# Mutating a nanobody against ribosomal RNA small subunit methyltransferase E

The target is ribosomal RNA small subunit methyltransferase E from Liberibacter.

Target sequence: MKIHSHLKRLFVDFPLCIKTQGKASGDQYHYLAHVLRMKEGDNILLFNGKDGEWLSKISYVGKSIRFKVEYQSRSQTKQSDVQYIFSPIKTNRLDYMIQKSVEMGMGAIRPVITRYTQNTHYNMDRVRTYTISAAEQCDILTLPFIYPPTTLEFLLKNWDHNCQIVFADETCGSENSLEKLHAIAHIPNVAILIGPEGGYHSEEKETLHSLPFVTPLSLGPRILRSDTAAVAAMALVQAICGDWY

Starting nanobody, numbered sequentially along the chain: QVQLVESGGGLVQAGDSLRLSCAASGRTFEDEFMGWFRQALGKEREFVAVILGDGFFTYYTDSVKGRFTISRDNAKNTVYLQMNSLKPEDTAVYYCARAVNPARVPLDSDAGFDYWGQGTQVTVSS

This is the structural model for those sequences.
């Protein structure tokens, strides 16, 4: 039950327990005071990914904001078992995809480099910032784990074979996609692989199709851009294998 | 078995530089994560830096960005942490760590690191 649905939510890096007093960072001060225009004594919900969600009050103390942590409004939620594997795209679309993966309840974010990946330099601080922002907006208490970038080849070589990879493959027939997902729904861990806009090199595709823990999936009869394909695959996986079920 | 031996710690003044070394015995680690963590007195161990492969990917905690550089020499099976512009807040025991399977290691986490050194003390006086 959600008691405080109208309150703003803020991620913090300090431990949360009853009567904790914490301090806003400089960026948080600007956000709270100048963007949200919050006042002395206003209520706010704090979370840190570990200790649940806590109703707290804002105090202005000198040139800083302090929080008085009062009581836990929600217990900490568990990490989702669904993972998002993606090849980075242009910056503005990457931000969107990180936000949507958090909204859709992904428990892990795994950037990979394929042969057709155009941008191989990842700004992992930006990825972290966007996951935090999305969690603040979408009632999320457990942030996804963020993994370092690797090549697709390296990831597959070191993959846990008990975790299924659902890979969006436009060359599959659209028939049987739901049957394929139902066939793996009993497996506790699933990852969704979305490739770059240019698709996969033929050798990469052959490798993916050869692996017993990889399930190719069609996302309908039209070509979907990678951002649309990701959200569509996340919805199907959550509906059949995940927490929408 | 793999053993990790740190060296290069010591007492320095604020603003000085130090270079930590971590020698790994045994097999090569070119496909593995090597990382540096630190633990100040009375605090929990925290992530400092990580390096994958031959330097393909590196990542640093915010407080050391621009001052610390992680690197490796695969021929010597050694990982380094160059620490410049040291501050009293950098005072800690520094641990080298190795993860056999980087796919199991989230960023800035000690989860999935299989092997740990005994640590080397770095003390920065004001």
């Amino acid at each position: 039950m959600k008691i405080h649905s109208h309150l703003k939510r803020l991620f913090v890096d300090f431990p949360l327990c009853i009567k904790t007093q914490g301090k806003a960072s400089g960026d948080q001060y600007h956000y709270l005071a100048h963007v949200l225009r919050m006042k002395e004594g206003d209520n706010i919900l704090l979370f840190n990914g570990k200790d649940g969600e806590w109703l707290s009050k804002i105090s202005y103390v000198g040139k800083s904001i302090r929080f008085k942590v009062e009581y836990q409004s929600r217990s900490q939620t568990k990490q989702s078992d669904v993972q998002y594997i993606f090849s980075p795209i242009k910056t503005n679309r990457l931000d969107y995809m990180i936000q949507k993966s958090v909204e859709m309840g992904m428990g892990a974010i795994r950037p990979v480099i394929t042969r057709y990946t155009q941008n191989t330099h990842y700004n992992m601080d930006r990825v972290r910032t966007y996951t935090i922002s999305a969690a603040e907006q979408c009632d999320i208490l457990t942030l996804p784990f963020i993994y370092p970038p690797t090549t697709l080849e390296f990831l597959l070589k070191n993959w846990d074979h008990n975790c299924q990879i659902v890979f969006a493959d436009e060359t599959c027939g659209s028939e049987n996609s739901l049957e394929k997902l139902h066939a793996i729904a009993h497996i506790p861990n699933v990852a969704i692989l979305i490739g770059p806009e240019g698709g996969y090199h033929s050798e990469e595709k052959e490798t993916l199709h050869s692996l017993p823990f990889v399930t190719p999936l069609s996302l309908g009869p039209r070509i979907l851009r990678s951002d649309t394909a990701a959200v569509a695959a996340m919805a199907l996986v959550q509906a059949i294998c995940g927490d929408w079920y | 078995q793999v053993q990790l031996v740190e060296s290069g710690g010591g007492l320095v003044q604020a603003g000085d530089s130090l270079r930590l070394s971590c020698a790994a015995s045994g097999r090569t680690f070119e496909d593995e994560f090597m990382g540096w963590f630190r633990q100040a007195l009375g605090k929990e161990r925290e992530f400092v830096a990580v390096i994958l492969g031959d330097g393909f990917f590196t990542y640093y905690t915010d407080s050391v960005k621009g001052r610390f550089t992680i690197s490796r020499d695969n021929a010597k099976n050694t990982v380094y942490l160059q620490m410049n512009s040291l501050k009293p807040e950098d005072t800690a025991v520094y641990y080298c760590a190795r993860a056999v399977n980087p796919a199991r290691v989230p960023l800035d986490s000690d989860a999935g690191f299989d092997y740990w050194g005994q640590g080397t003390q770095v003390t920065v006086s004001s």

All structures and outcomes here are computed predictions, unverified by measurement.

## Step 1: Thr28Ser

Q: If Thr28Ser went into the starting binder, would the modelled complex be more or less stable?

A: About equally stable. Neither side chain at this CDR1 position makes lasting contact with the target, so the missing methyl group probably matters little, although binder Asp31 slips off target Phe154. The starting design remains the reference, the best design so far.

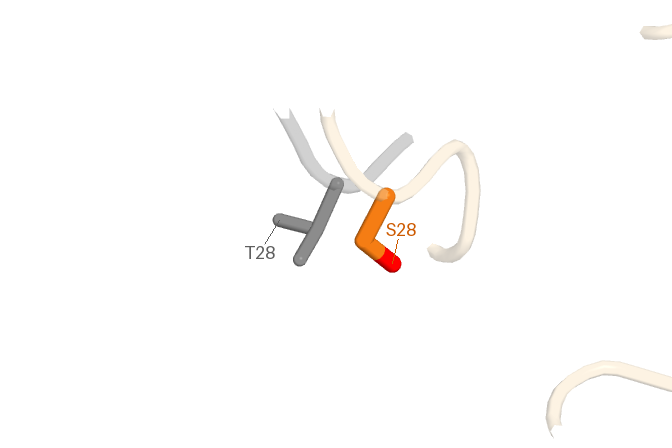
Thr28Ser, with the old side chain gray and the new one orange; target residues, blue in close-ups, are too distant to appear. Only one of the repeated predictions is pictured each time, with dashes for its possible hydrogen bonds; only those that persist from model to model count as bonds in the text.

## Step 2: Leu107Ile

Q: Does Leu107Ile leave predicted binding intact?

A: Yes, essentially untouched. In CDR3, Leu107 rests against target Met124, Ile146 and Pro148, with a backbone-to-backbone hydrogen bond to Ile146. Isoleucine keeps all this and adds target Tyr147, while binder Phe56 loses target Ile113. This greasy patch seems to accept either isomer. The reference keeps leucine.

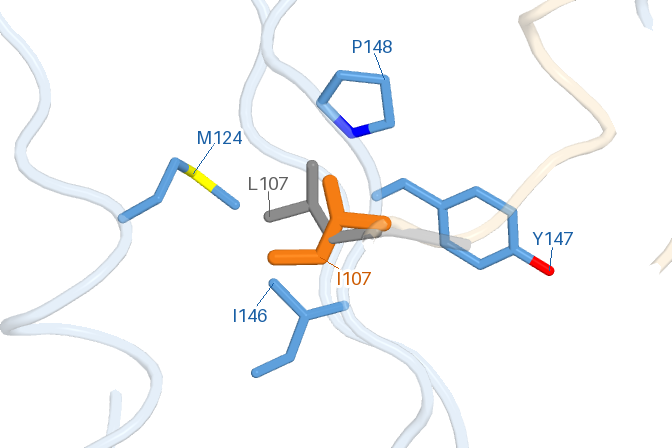
Leu107Ile with target Met124, Ile146, Tyr147 and Pro148.

## Step 3: Phe33Arg + Phe56Tyr

Q: Does the Phe33Arg + Phe56Tyr variant enhance predicted binding?

A: No, it reduces it sharply. In the reference, Phe33 in CDR1 lies on target Pro148, and Phe56 in CDR2 on target Ile113. The variant cannot be placed reliably, so its contacts are unknown. A charge beside the nonpolar proline ring is a plausible culprit, but the added hydroxyl at 56 could also contribute. Neither mutation is kept.

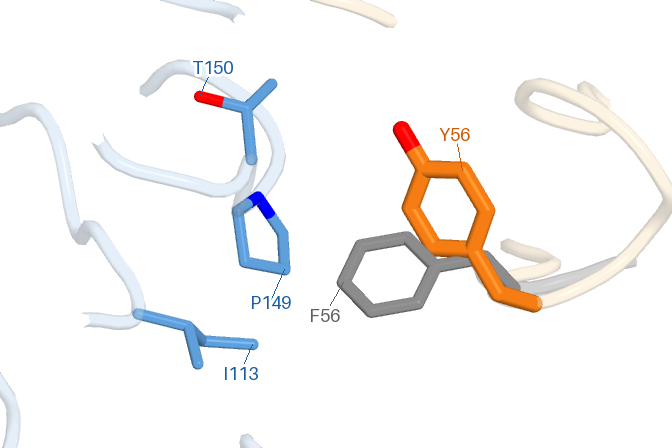
Phe56Tyr, overlaid on the earlier pose, with target Ile113, Pro149 and Thr150.

## Step 4: Pro102Tyr

Q: In the model, does Pro102Tyr tighten or loosen the complex?

A: It loosens it greatly. Pro102 in CDR3 sits against target Phe154, whereas the tyrosine variant finds no dependable pose. Proline offers a compact nonpolar surface and restrains the loop, and a bulky tyrosine may upset both fit and loop shape. Proline stays.

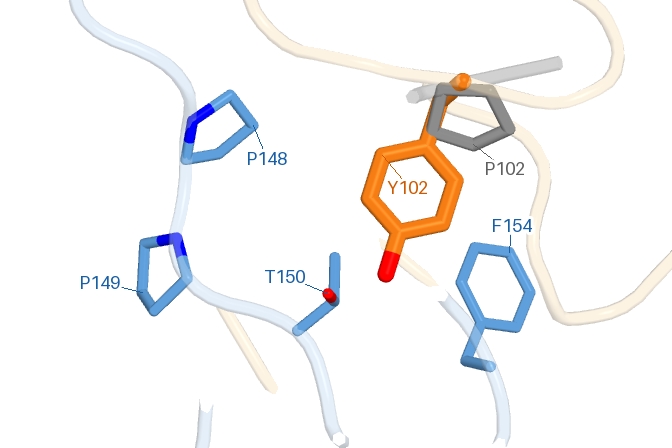
Pro102Tyr, overlaid on the earlier pose, with target Pro148, Pro149, Thr150 and Phe154.

## Step 5: Leu52Ser + Pro106Asn

Q: What would you expect if Leu52Ser + Pro106Asn were applied to the binder?

A: Expect much weaker binding, likely. Leu52 in CDR2 only grazes target Pro149 and Thr150, while Pro106 in CDR3 nestles against target Phe145 and Tyr147. The variant's placement is too uncertain to show contacts. Trading a proline that suits aromatic rings for a polar amide looks costly, though the two mutations cannot be separated. The reference is unchanged.

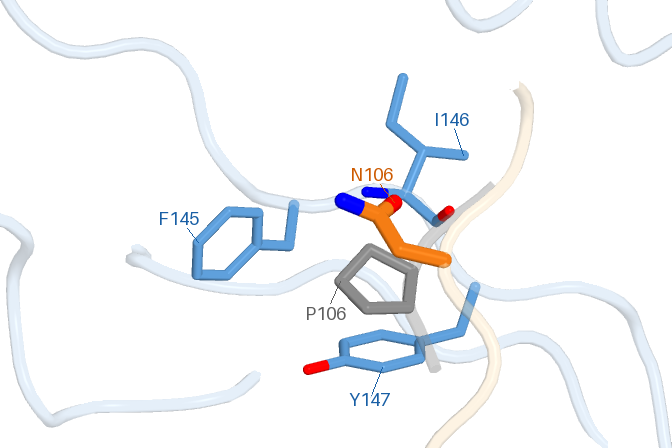
Pro106Asn with target Phe145, Ile146 and Tyr147.

## Step 6: Leu52Thr

Q: Is Leu52Thr likely to make the binder stickier toward the target?

A: Yes, likely stickier. Threonine only brushes target Pro149 and loses leucine's faint touch on Thr150, so its own contacts do not explain the gain. Elsewhere, binder Phe33 reaches target Phe154, and binder Pro102 and Ala103 replace Asn101 in packing against target Asn158. The shorter side chain may let neighboring loops settle closer. This variant becomes the reference.

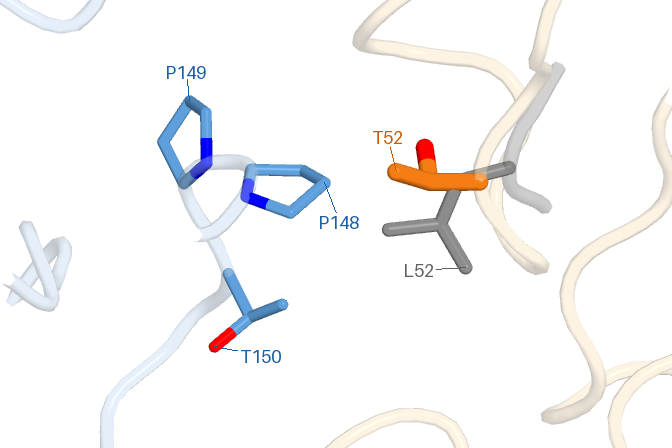
Leu52Thr with target Pro148, Pro149 and Thr150.

## Step 7: Leu107Ser

Q: If Leu107Ser went into the binder, would the modelled complex be more or less stable?

A: Far less stable. Leucine covers target Met124, Ile146 and Pro148, but with serine no trustworthy pose emerges. Serine could in principle make the same backbone hydrogen bond, so this result and the tolerance of isoleucine suggest that nonpolar bulk is what counts. Leucine is retained.

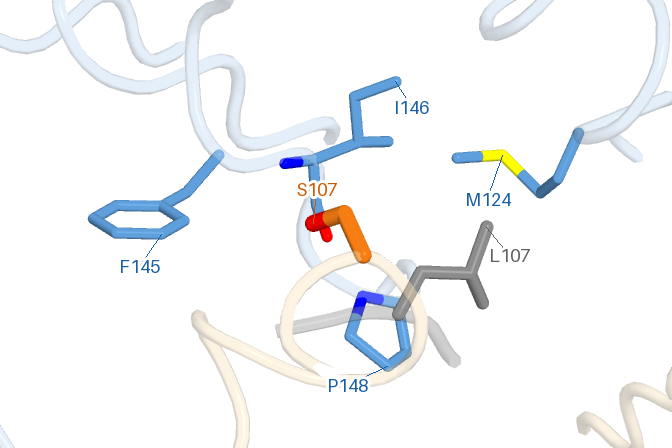
Leu107Ser, overlaid on the earlier pose, with target Met124, Phe145, Ile146 and Pro148.

## Step 8: Phe33Tyr + Arg104Leu

Q: Does Phe33Tyr + Arg104Leu leave predicted binding intact?

A: No, it impairs it. Phe33 now spans target Pro148, Thr150 and Phe154, of which tyrosine keeps only Pro148. At 104 in CDR3, arginine and leucine alike merely skim target Tyr147. Binder Pro102 and Ala103 also leave target Asn158. The hydroxyl may fit poorly at 33, but either mutation could be responsible. Both are discarded.

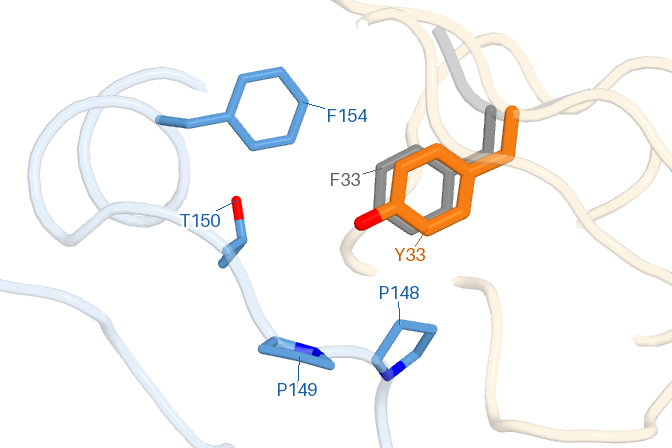
Phe33Tyr with target Pro148, Pro149, Thr150 and Phe154.

## Step 9: Arg104His

Q: Does the Arg104His variant enhance predicted binding?

A: No, it reduces it. Histidine, like arginine, makes only glancing contact with target Tyr147, so direct contacts offer little explanation. Binder Ala103 again loses target Asn158, hinting that arginine helps position the loop. Arginine stays.

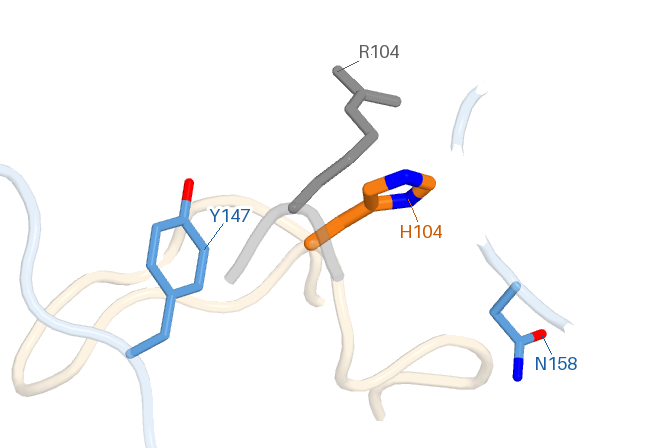
Arg104His with target Tyr147 and Asn158.

## Step 10: Asp31Phe

Q: In the model, does Asp31Phe tighten or loosen the complex?

A: It loosens it greatly. In the reference, Asp31 in CDR1 leans on target Phe154 and forms a salt bridge with target Lys157. With phenylalanine, the binder's position becomes uncertain. An uncharged ring cannot pair with the lysine and may also crowd the helix that carries it. The reference keeps aspartate.

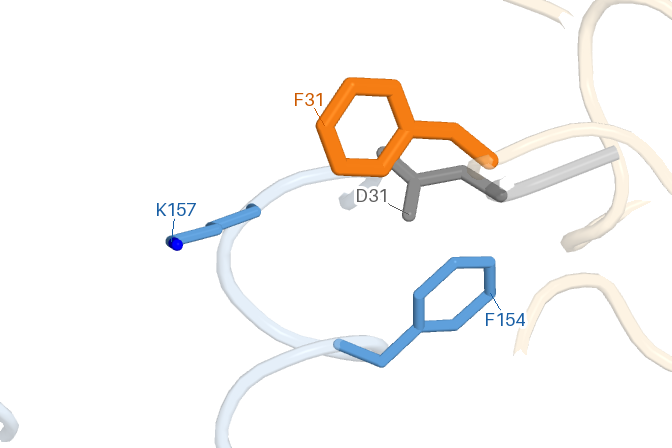
Asp31Phe with target Phe154 and Lys157.

## Step 11: Ala103Glu

Q: What would you expect if Ala103Glu were applied to the binder?

A: Expect weaker binding, likely. Ala103 in CDR3 touches target Asn158 and hydrogen-bonds through its backbone to target Arg110. Glutamate keeps that bond but loses Asn158, and binder Asp31 leaves target Phe154. No salt bridge forms with Arg110, so the carboxylate may give up surrounding water for little return. It is not adopted.

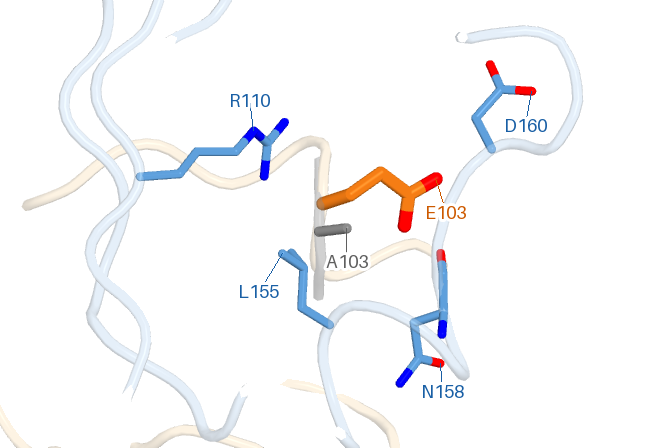
Ala103Glu with target Arg110, Leu155, Asn158 and Asp160.

## Step 12: Phe33Ala

Q: Is Phe33Ala likely to make the binder stickier toward the target?

A: No, likely less sticky. The phenyl ring reaches target Pro148, Thr150 and Phe154, while alanine holds no lasting contact. Made alone, this mutation suggests that the ring supplies useful nonpolar packing. Phenylalanine stays.

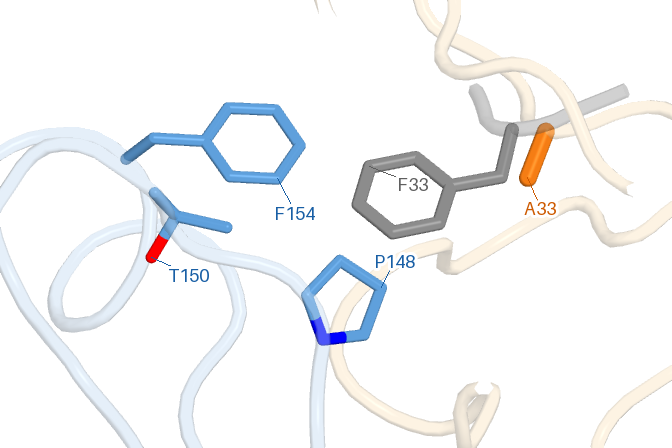
Phe33Ala with target Pro148, Thr150 and Phe154.

## Step 13: Glu32Asp + Ala103Leu

Q: If Glu32Asp + Ala103Leu went into the binder, would the modelled complex be more or less stable?

A: Far more stable. Neither acid at 32 in CDR1 steadily engages the target. Leu103 preserves the backbone bond to target Arg110 and the contact with Asn158, and extends to target Phe154, Leu155 and Trp159. Filling this largely hydrophobic pocket is a plausible explanation, and would fit glutamate's poorer showing, but neither mutation is tested alone. Both enter the reference.

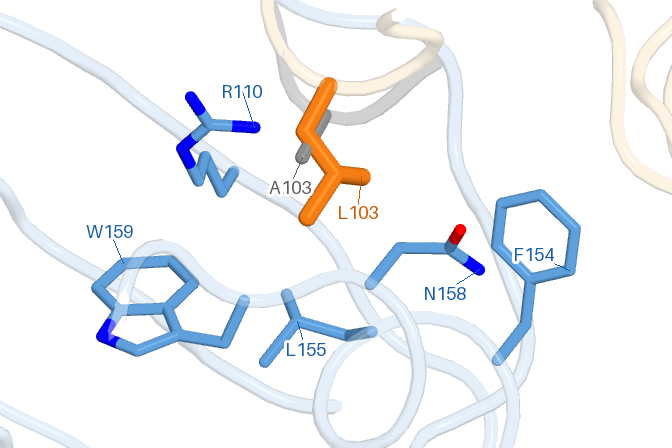
Ala103Leu with target Arg110, Phe154, Leu155, Asn158 and Trp159.

## Step 14: Gly55Val

Q: Does Gly55Val leave predicted binding intact?

A: Yes, and it improves it. Gly55 in CDR2 has no persistent contact, and valine only lightly touches target Ile113, Pro149 and Thr151. Nearby, binder Thr52 now meets target Pro148, and binder Asp54 presses on target Thr150 and hydrogen-bonds to the backbone of Thr151, while binder Phe56 releases target Ile113. Valine may steer the loop into a better-fitting shape. It joins the reference.

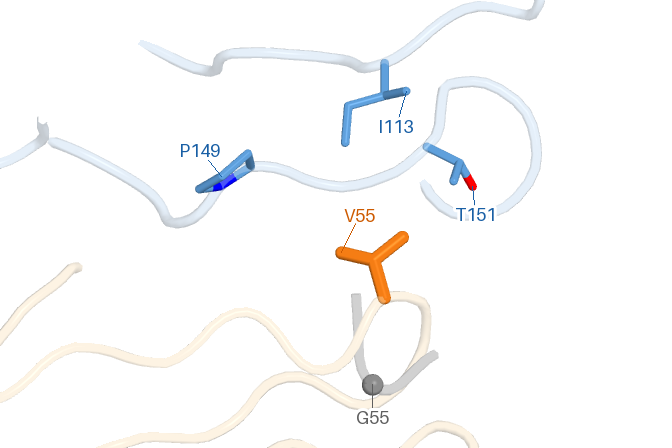
Gly55Val with target Ile113, Pro149 and Thr151.

## The resulting design

The best design carries Glu32Asp + Leu52Thr + Gly55Val + Ala103Leu. It is predicted to bind far better than the start, with a confidently modelled interface.

Final sequence: QVQLVESGGGLVQAGDSLRLSCAASGRTFEDDFMGWFRQALGKEREFVAVITGDVFFTYYTDSVKGRFTISRDNAKNTVYLQMNSLKPEDTAVYYCARAVNPLRVPLDSDAGFDYWGQGTQVTVSS

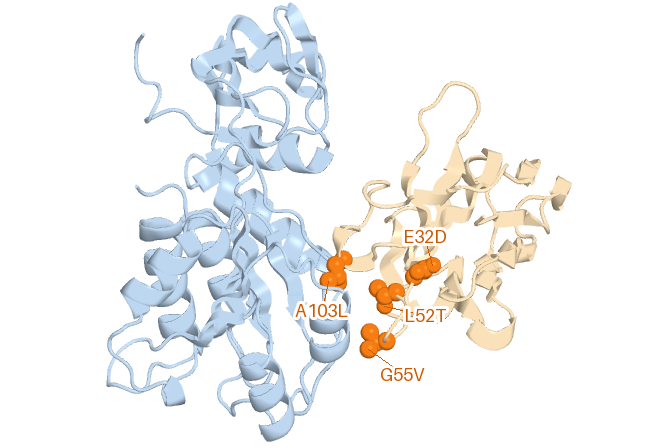
The whole final complex, with the target pale blue, the binder pale orange and the changed side chains as orange spheres.

## What this target wants from a binder

The predictions favor nonpolar coverage of the target's Phe145 to Pro149 loop and its flanking helices. In CDR3, that means leucine or isoleucine at 107 against target Met124, Ile146 and Pro148, and proline at 102 against target Phe154. They also support Pro106 against target Phe145 and Tyr147 and Leu103 beside target Leu155 and Trp159, though those two are judged only from paired mutations. In CDR1, they favor Phe33 across target Pro148 and Phe154.

Polar contacts complete the modelled interface. Binder Asp31 pairs with target Lys157, and the binder backbone at 103 and 107 bonds to target Arg110 and Ile146. Other contacts are present but untested by mutation: binder Tyr59 and Lys65 with target Asp125, Asp108 with target Arg128, Asp54 with target Thr151, and Phe57 with target Met124, Pro148 and Pro149.

The predictions also favor Thr52, Val55 and Arg104, probably for their effects on loop placement. They disfavor aromatic rings at 31 or 102, alanine at 33, glutamate at 103, histidine at 104 and serine at 107. Arginine or tyrosine at 33 and asparagine at 106 are suspect too, though each is seen only alongside another mutation.